The target was a protein-tyrosine-phosphatase from Symbiodiniaceae.

Target sequence: MGSFPSHLPASNQLSPDEEKNYLSKVYSQLRQADWQHRPAPQPALLCDWGLYVGGLNEASDAALMQDLDIRAIVNTASSMCIYTPRGAVPPSEMRLLHIDADDSDYPLLEKHFEAFEHFVSEAKANGWKTLVHCQAGMNRSTGLCVAYLIHSEHLRLMEAIHLVVERRGLVLTNPSFVKQLVRLAHKEHLLD

Starting minibinder sequence: MTEEEIRAEGRRMAEELVEKFKDVENPDEHFLRGANVIVASGVSNELFRAAKQFLKQLVDEAS

This is the structural model for those sequences.
């Protein structure tokens, strides 16, 4: 059963040309990242309440996780990034969400954003500083974090993109994830 | 690998990636798709930086 009547509501459709224009804006911003190194400090703080994004190197650094008082971890590459989570509390008390996402043409938001958003919003409500990571801290983890910034923190698309590039550097090199974020921002009325 | 060998291999990787994604119209997307392959390859930091630098240069020249 199609959801499209013979005429489409103009306000709820993103035309192919509009989508291409927003994709180009995002790609241009992503390319401005520092090519030689990630900014300091890492992992990247994205929300003042304590949402961090990083890679396996940060996630597996027990001293760093303890220094940042990390109480919750989202491992977005759970089948490939296997390690013992460390943080503010013993491993058995750490709050963990395991997501087995691919860094490919993969429906990241459709498959995982609902569970991700619930977990991170619960962490925020409890005051738990949270690390979201994958292997490189570049695509799967940042894709979900940017989606959270748009949906739950109400940042406009380009504000969220600017923030994550400023704090993490080169990110979102997966064009499928960029497209999903543009479409999410449109749905949320946060493209501009 | 020596510094010279790293630069040569970085350039070779970048040339291969520029050709692989030559049909991508947007040059920023072209660059980012090449960068994504370099990240996925797991090469050393030194080779990674060299490959990314040459990729940027070659994509800009091809546009």
């Amino acid at each position: 059963m199609g959801s499209f009547p013979s005429h489409l509501p103009a306000s709820n459709q993103l035309s192919p040309d509009e989508e291409k224009n927003y994709l180009s804006k995002v790609y241009s911003q992503l390319r401005q990242a520092d090519w030689q190194h990630r900014p300091a400090p890492q992992p990247a703080l994205l929300c003042d309440w304590g949402l961090y994004v990083g890679g396996l190197n940060e996630a597996s650094d027990a001293a760093l996780m303890q220094d940042l008082d990390i109480r919750a971890i989202v491992n977005t590459a759970s089948s490939m990034c296997i390690y013992t989570p460390r943080g503010a509390v013993p491993p058995s008390e750490m709050r963990l969400l395991h997501i087995d996402a691919d860094d490919s043409d993969y429906p990241l938001l459709e498959k995982h954003f609902e569970a991700f958003e619930h977990f991170v919003s619960e962490a925020k409500a409890n005051g738990w500083k949270t690390l979201v990571h994958c292997q490189a801290g570049m695509n799967r983890s940042t894709g979900l974090c940017v989606a959270y910034l748009i949906h739950s923190e109400h940042l406009r698309l380009m504000e969220a993109i600017h923030l994550v590039v400023e704090r993490r550097g080169l990110v979102l090199t997966n064009p499928s994830f960029v497209k999903q974020l543009v479409r999410l921002a449109h749905k949320e009325h946060l493209l501009d | 690998m020596t510094e010279e060998e790293i630069r040569a291999e970085g350039r070779r990787m970048a040339e291969e990636l520029v050709e692989k994604f030559k049909d991508v119209e947007n040059p920023d997307e072209h660059f980012l798709r090449g960068a994504n392959v370099i990240v996925a390859s797991g090469v050393s930091n030194e080779l990674f930086r060299a490959a990314k630098q040459f990729l940027k240069q070659l994509v800009d020249e091809a546009s």

All structures and binding outcomes described here were computed, not measured.

## Step 1: L32→V/R33→Y

The first step changed neighbouring residues in the binder's second helix. L32 lay against the target's Y27, L30 and T173, and R33 against its P175. On this prediction, L32→V/R33→Y made binding weaker, and the starting design remained the parent sequence.

The variant could not be placed reliably on the target, so its contacts were unknown. Valine may have been too short to fill leucine's place, but the effects of the two substitutions could not be separated.

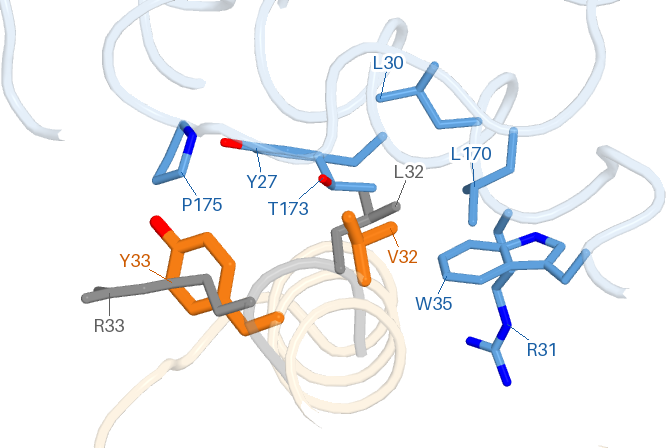
L32→V/R33→Y, with old side chains in gray, new ones in orange, and target residues Y27, L30, R31, W35, L170, T173 and P175 in blue. Dashes in these pictures mark polar contacts in a single prediction; only those that persist from model to model count as bonds in the text.

## Step 2: K56→N

K56, in the binder's third helix, rested on the target's W35 and held its positive charge near the target's R31. Compared with the parent sequence, the binder carrying K56→N showed a large gain in predicted affinity, and the substitution was carried forward.

N56 hydrogen-bonded to R31, including through the backbone. Elsewhere, binder F48 gained contact with W35, while binder K52 lost a hydrogen bond to that residue's backbone. The likely benefit was that a neutral polar partner for the arginine replaced a repelling charge.

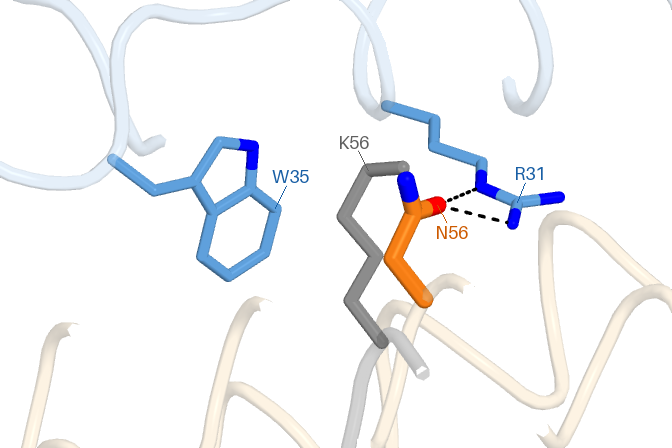
K56→N with target residues R31 and W35.

## Step 3: Q53→K

Binder Q53, also in the third helix, had no consistent contact with the target. The predicted consequence of Q53→K for complex formation was negligible, and the parent sequence was retained.

The lysine found no steady partner either, which probably explained why the added charge mattered so little.

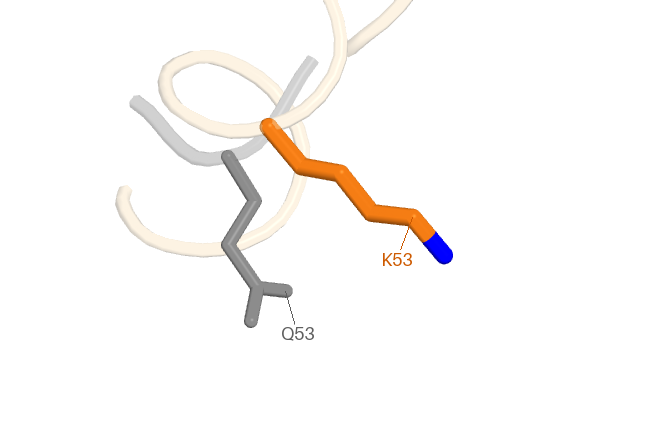
Q53→K, with no target residue near enough to be drawn.

## Step 4: L32→H

In the parent sequence, binder L32 now sat against the target's Y27, L30 and W35. When L32→H was introduced, modelled binding weakened greatly, so leucine stayed.

Histidine touched target Y27, L30 and T173 and hydrogen-bonded to the backbone of target L172, while binder V39 lost contact with target M138. This largely hydrophobic patch seemed to prefer leucine. Burying a polar ring costs interactions with water, and a new hydrogen bond need not repay that cost.

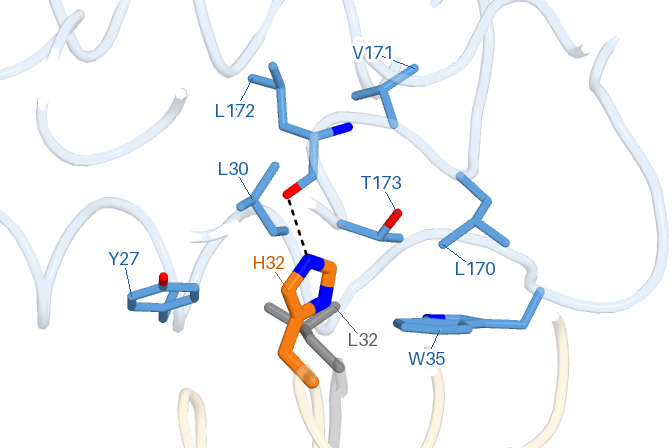
L32→H among target residues Y27, L30, W35, L172 and T173.

## Step 5: A35→I/R49→K

A35, in the binder's second helix, touched the target's W35, and R49, in the third, touched the target's Q36. Together, A35→I/R49→K left the binder holding the target more tightly in the prediction, and this variant became the parent sequence.

I35 lay against target L170, while K49 kept the contact with Q36. A larger hydrophobic side chain reaching a leucine was a plausible source of the gain, but neither substitution was tested alone, so the credit belonged to the pair.

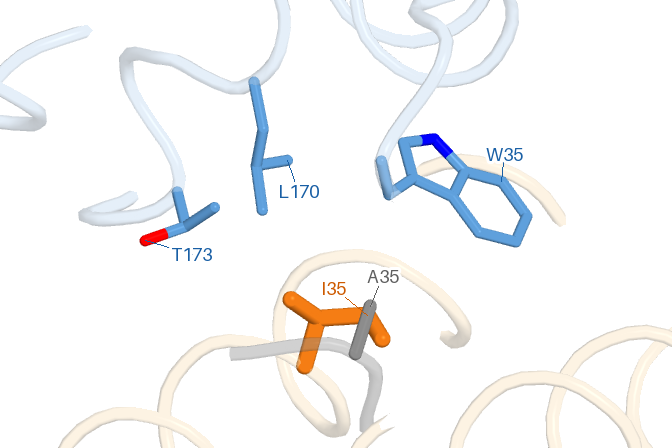
A35→I with target residues W35, L170 and T173.

## Step 6: E25→D/E29→V

Binder E25, in a loop, formed a salt bridge with the target's K20, and binder E29, in the second helix, leaned on the target's Y27. The E25→D/E29→V variant gave a loss of predicted affinity and was set aside.

V29 still touched Y27, but D25 had no lasting contact. Aspartate has the same charge as glutamate but is one carbon shorter, so it may have fallen short of K20. The valine could also have contributed to the loss.

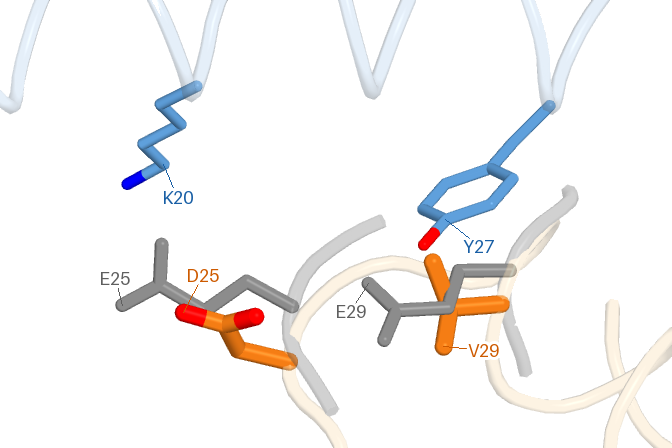
E25→D/E29→V with target residues K20 and Y27.

## Step 7: N26→D

The binder's loop residue N26 hydrogen-bonded to the target's S24. On this prediction, N26→D made binding essentially no different, and the parent sequence kept its asparagine.

D26 preserved the hydrogen bond. The two side chains are similar in size and both can accept a bond from a serine hydroxyl, which appeared to matter more here than charge.

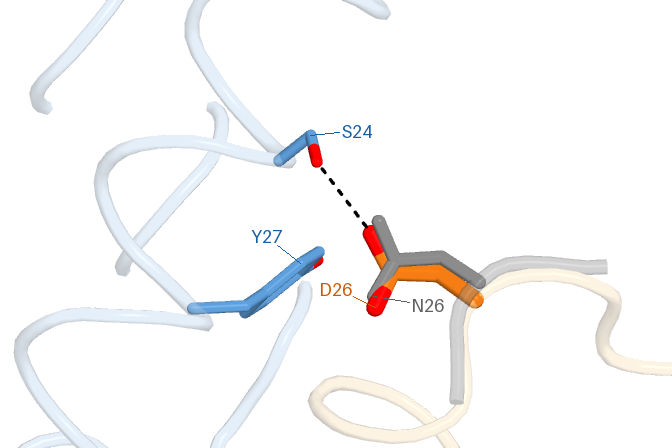
N26→D with target residues S24 and Y27.

## Step 8: F31→L

F31, in the binder's second helix, lay against both R31 and W35 of the target. Relative to the parent sequence, the binder carrying F31→L showed a large loss of computed affinity and was dropped.

Leucine still touched R31 but no longer reached W35, and binder N56 lost its backbone hydrogen bond with R31. A flat aromatic ring suits both arginine and tryptophan, and this one probably also helped hold neighbouring contacts in position. Hydrophobicity alone did not seem sufficient.

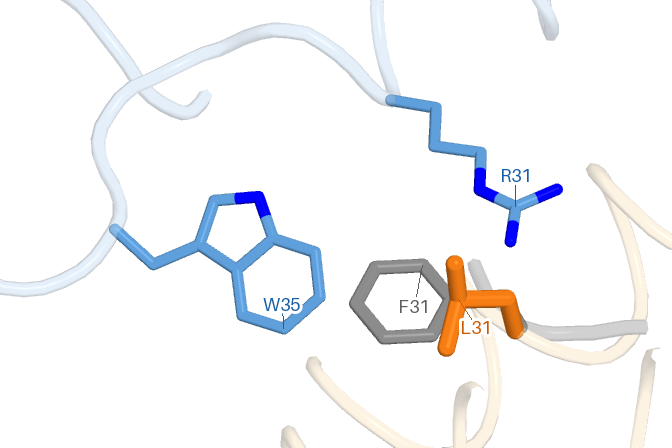
F31→L with target residues R31 and W35.

## Step 9: N56→D

This step returned to binder N56, which hydrogen-bonded to the target's R31. The computed effect of N56→D on complex formation was close to nil, so asparagine was retained.

D56 kept the backbone hydrogen bond and formed a salt bridge with R31. Since an opposite charge did no better than a neutral amide, the gain in step 2 probably came from removing the lysine and fitting a short polar group beside the arginine.

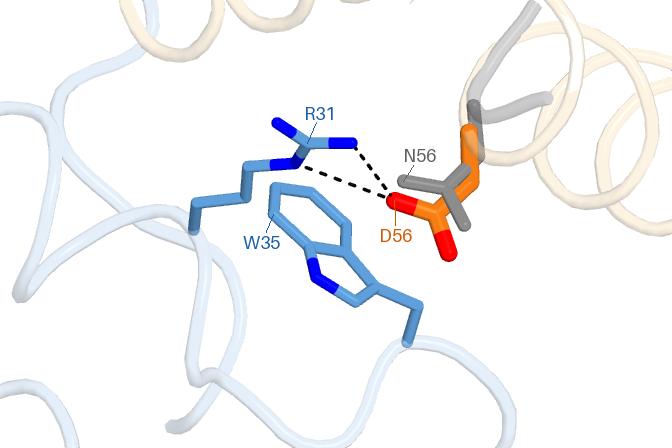
N56→D with target residues R31 and W35.

## Step 10: E29→D

Binder E29, which rested against the target's Y27, was now changed on its own. With E29→D in the binder, predicted binding weakened sharply, and the parent sequence stood.

No trustworthy bound arrangement emerged, so contacts could not explain the result. With charge unchanged, the shorter reach or aspartate's poorer fit in helices may have been responsible. Valine, tried here in step 6, is also shorter and less helix-favoring than glutamate.

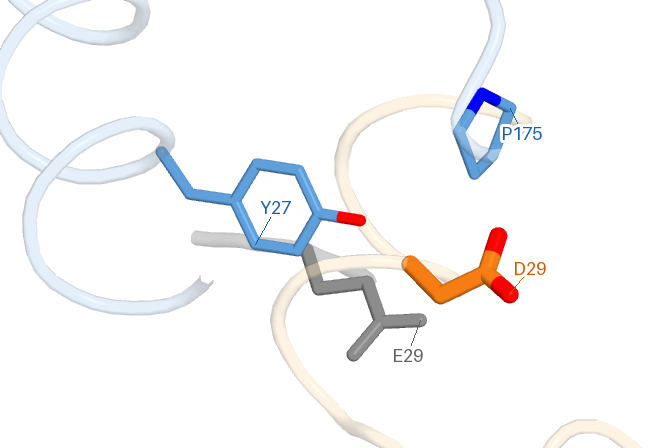
E29→D with target residues Y27 and P175.

## Step 11: R33→I/V59→R

Binder R33 contacted the target's P175, while V59, in the binder's third helix, only grazed the target's R31. R33→I/V59→R was predicted to leave the binder attached far less tightly, and neither substitution was kept.

The binder's position was too uncertain for contacts to be read. Losing R33, also replaced in step 1, may have hurt, and a new arginine near R31 may have brought back charge repulsion. This step could not distinguish those possibilities.

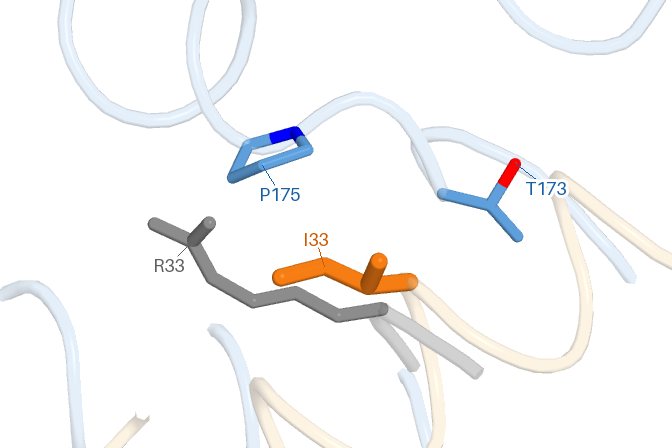
R33→I with target residues T173 and P175.

## Step 12: K52→A

K52, in the binder's third helix, still lay against the target's W35, though its hydrogen bond there had disappeared in step 2. The K52→A variant gave a gain in predicted affinity and became the parent sequence.

Alanine kept the W35 contact, and binder F48 now met the target's R38. Trimming a long, flexible, charged side chain that had no polar partner may have let the helix settle more comfortably against this target loop.

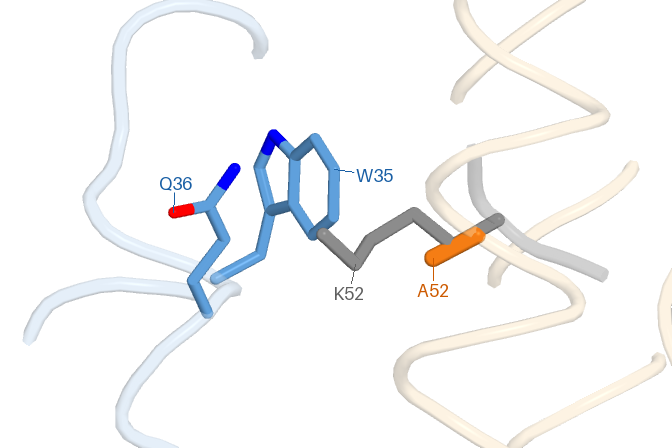
K52→A with target residues W35 and Q36.

## Step 13: D28→M

D28, in the binder's second helix, touched the target's Y27, S28 and R31 and formed a salt bridge with that arginine. On this prediction, D28→M made binding much weaker, so aspartate stayed.

Methionine touched the same residues but could not form the salt bridge. That pointed to the charge pairing as the important part of D28's contribution, something a hydrophobic side chain could not replace.

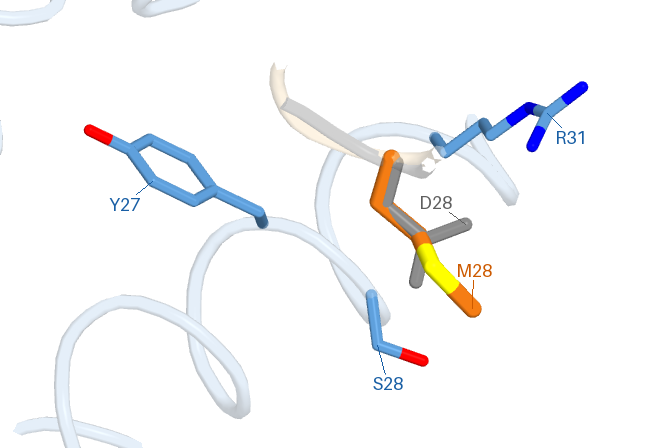
D28→M with target residues Y27, S28 and R31.

## Step 14: F48→I

F48, in the binder's third helix, had rested against the target's R38 since step 12. Compared with the parent sequence, the binder carrying F48→I showed lower modelled affinity and was not taken further.

Isoleucine made no persistent target contact, and binder N56 lost its contact with target W35. The shorter, branched side chain probably lacked the reach and flat face that phenylalanine offered the arginine.

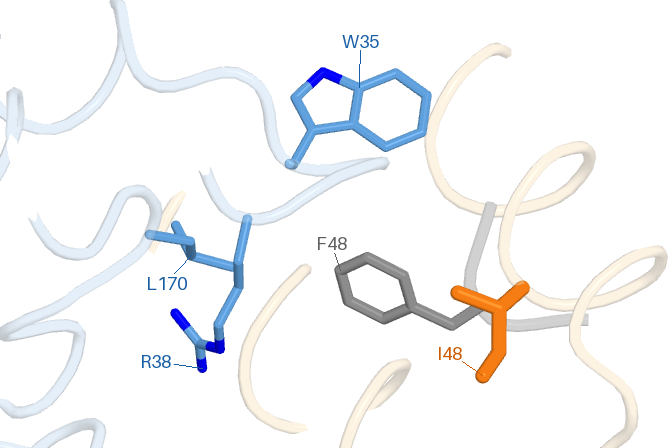
F48→I with target residues W35, R38 and L170.

## Step 15: V59→I

Binder V59 made only glancing contact with the target's R31. The expected effect of V59→I on complex formation was minimal, and the parent sequence was unchanged.

Isoleucine likewise just brushed R31, suggesting that an extra carbon at this edge of the interface had little to engage.

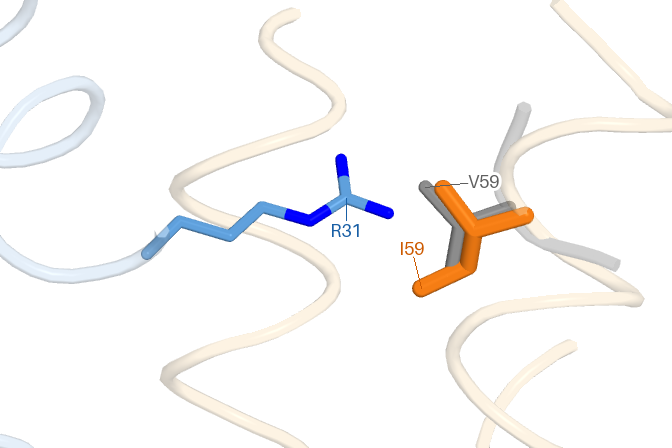
V59→I with target residue R31.

## The resulting design

The best design was the one from step 12, carrying A35→I/R49→K/K52→A/N at position 56 in place of the original lysine. It was predicted to bind far better than the starting design, and its interface was modelled with confidence.

Final sequence: MTEEEIRAEGRRMAEELVEKFKDVENPDEHFLRGINVIVASGVSNELFKAAAQFLNQLVDEAS

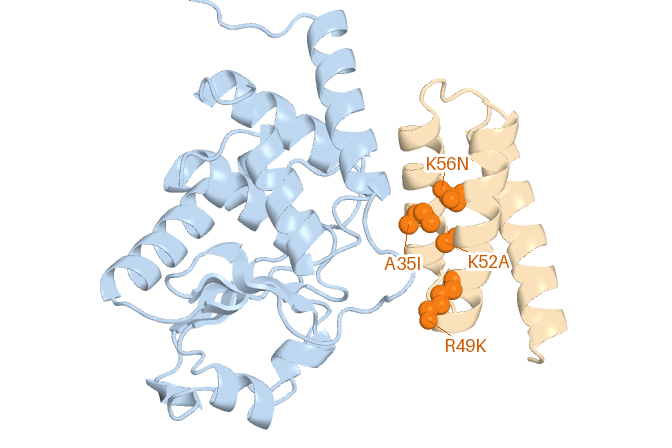
The whole final complex, with the target in pale blue, the binder in pale orange, and side chains that differ from the start as orange spheres.

The predictions favored a binder whose second and third helices accommodated the target's R31 and W35. Around R31, they favored an acidic side chain at binder position 28 and a short polar one, asparagine or aspartate, at 56, where lysine was best avoided. They preferred aromatic rings at binder positions 31, against R31 and W35, and 48, against target R38. Beside W35, a small alanine at 52 did better than lysine.

Along the binder's second helix, the predictions favored leucine at 32 against target Y27 and L30, and glutamate at 29 against Y27. Support for binder I35, K49, E25 and R33 came only from paired substitutions. Binder N36, V39 and D60 contacted target T173, M138 and R31, respectively, but were never varied, while positions 26, 53 and 59 tolerated modest changes.

The changes to avoid, on these predictions, were removing the charge at 28, putting a polar ring at 32, exchanging the interface phenylalanines for aliphatic residues, and shortening the glutamate at 29, even with its charge preserved.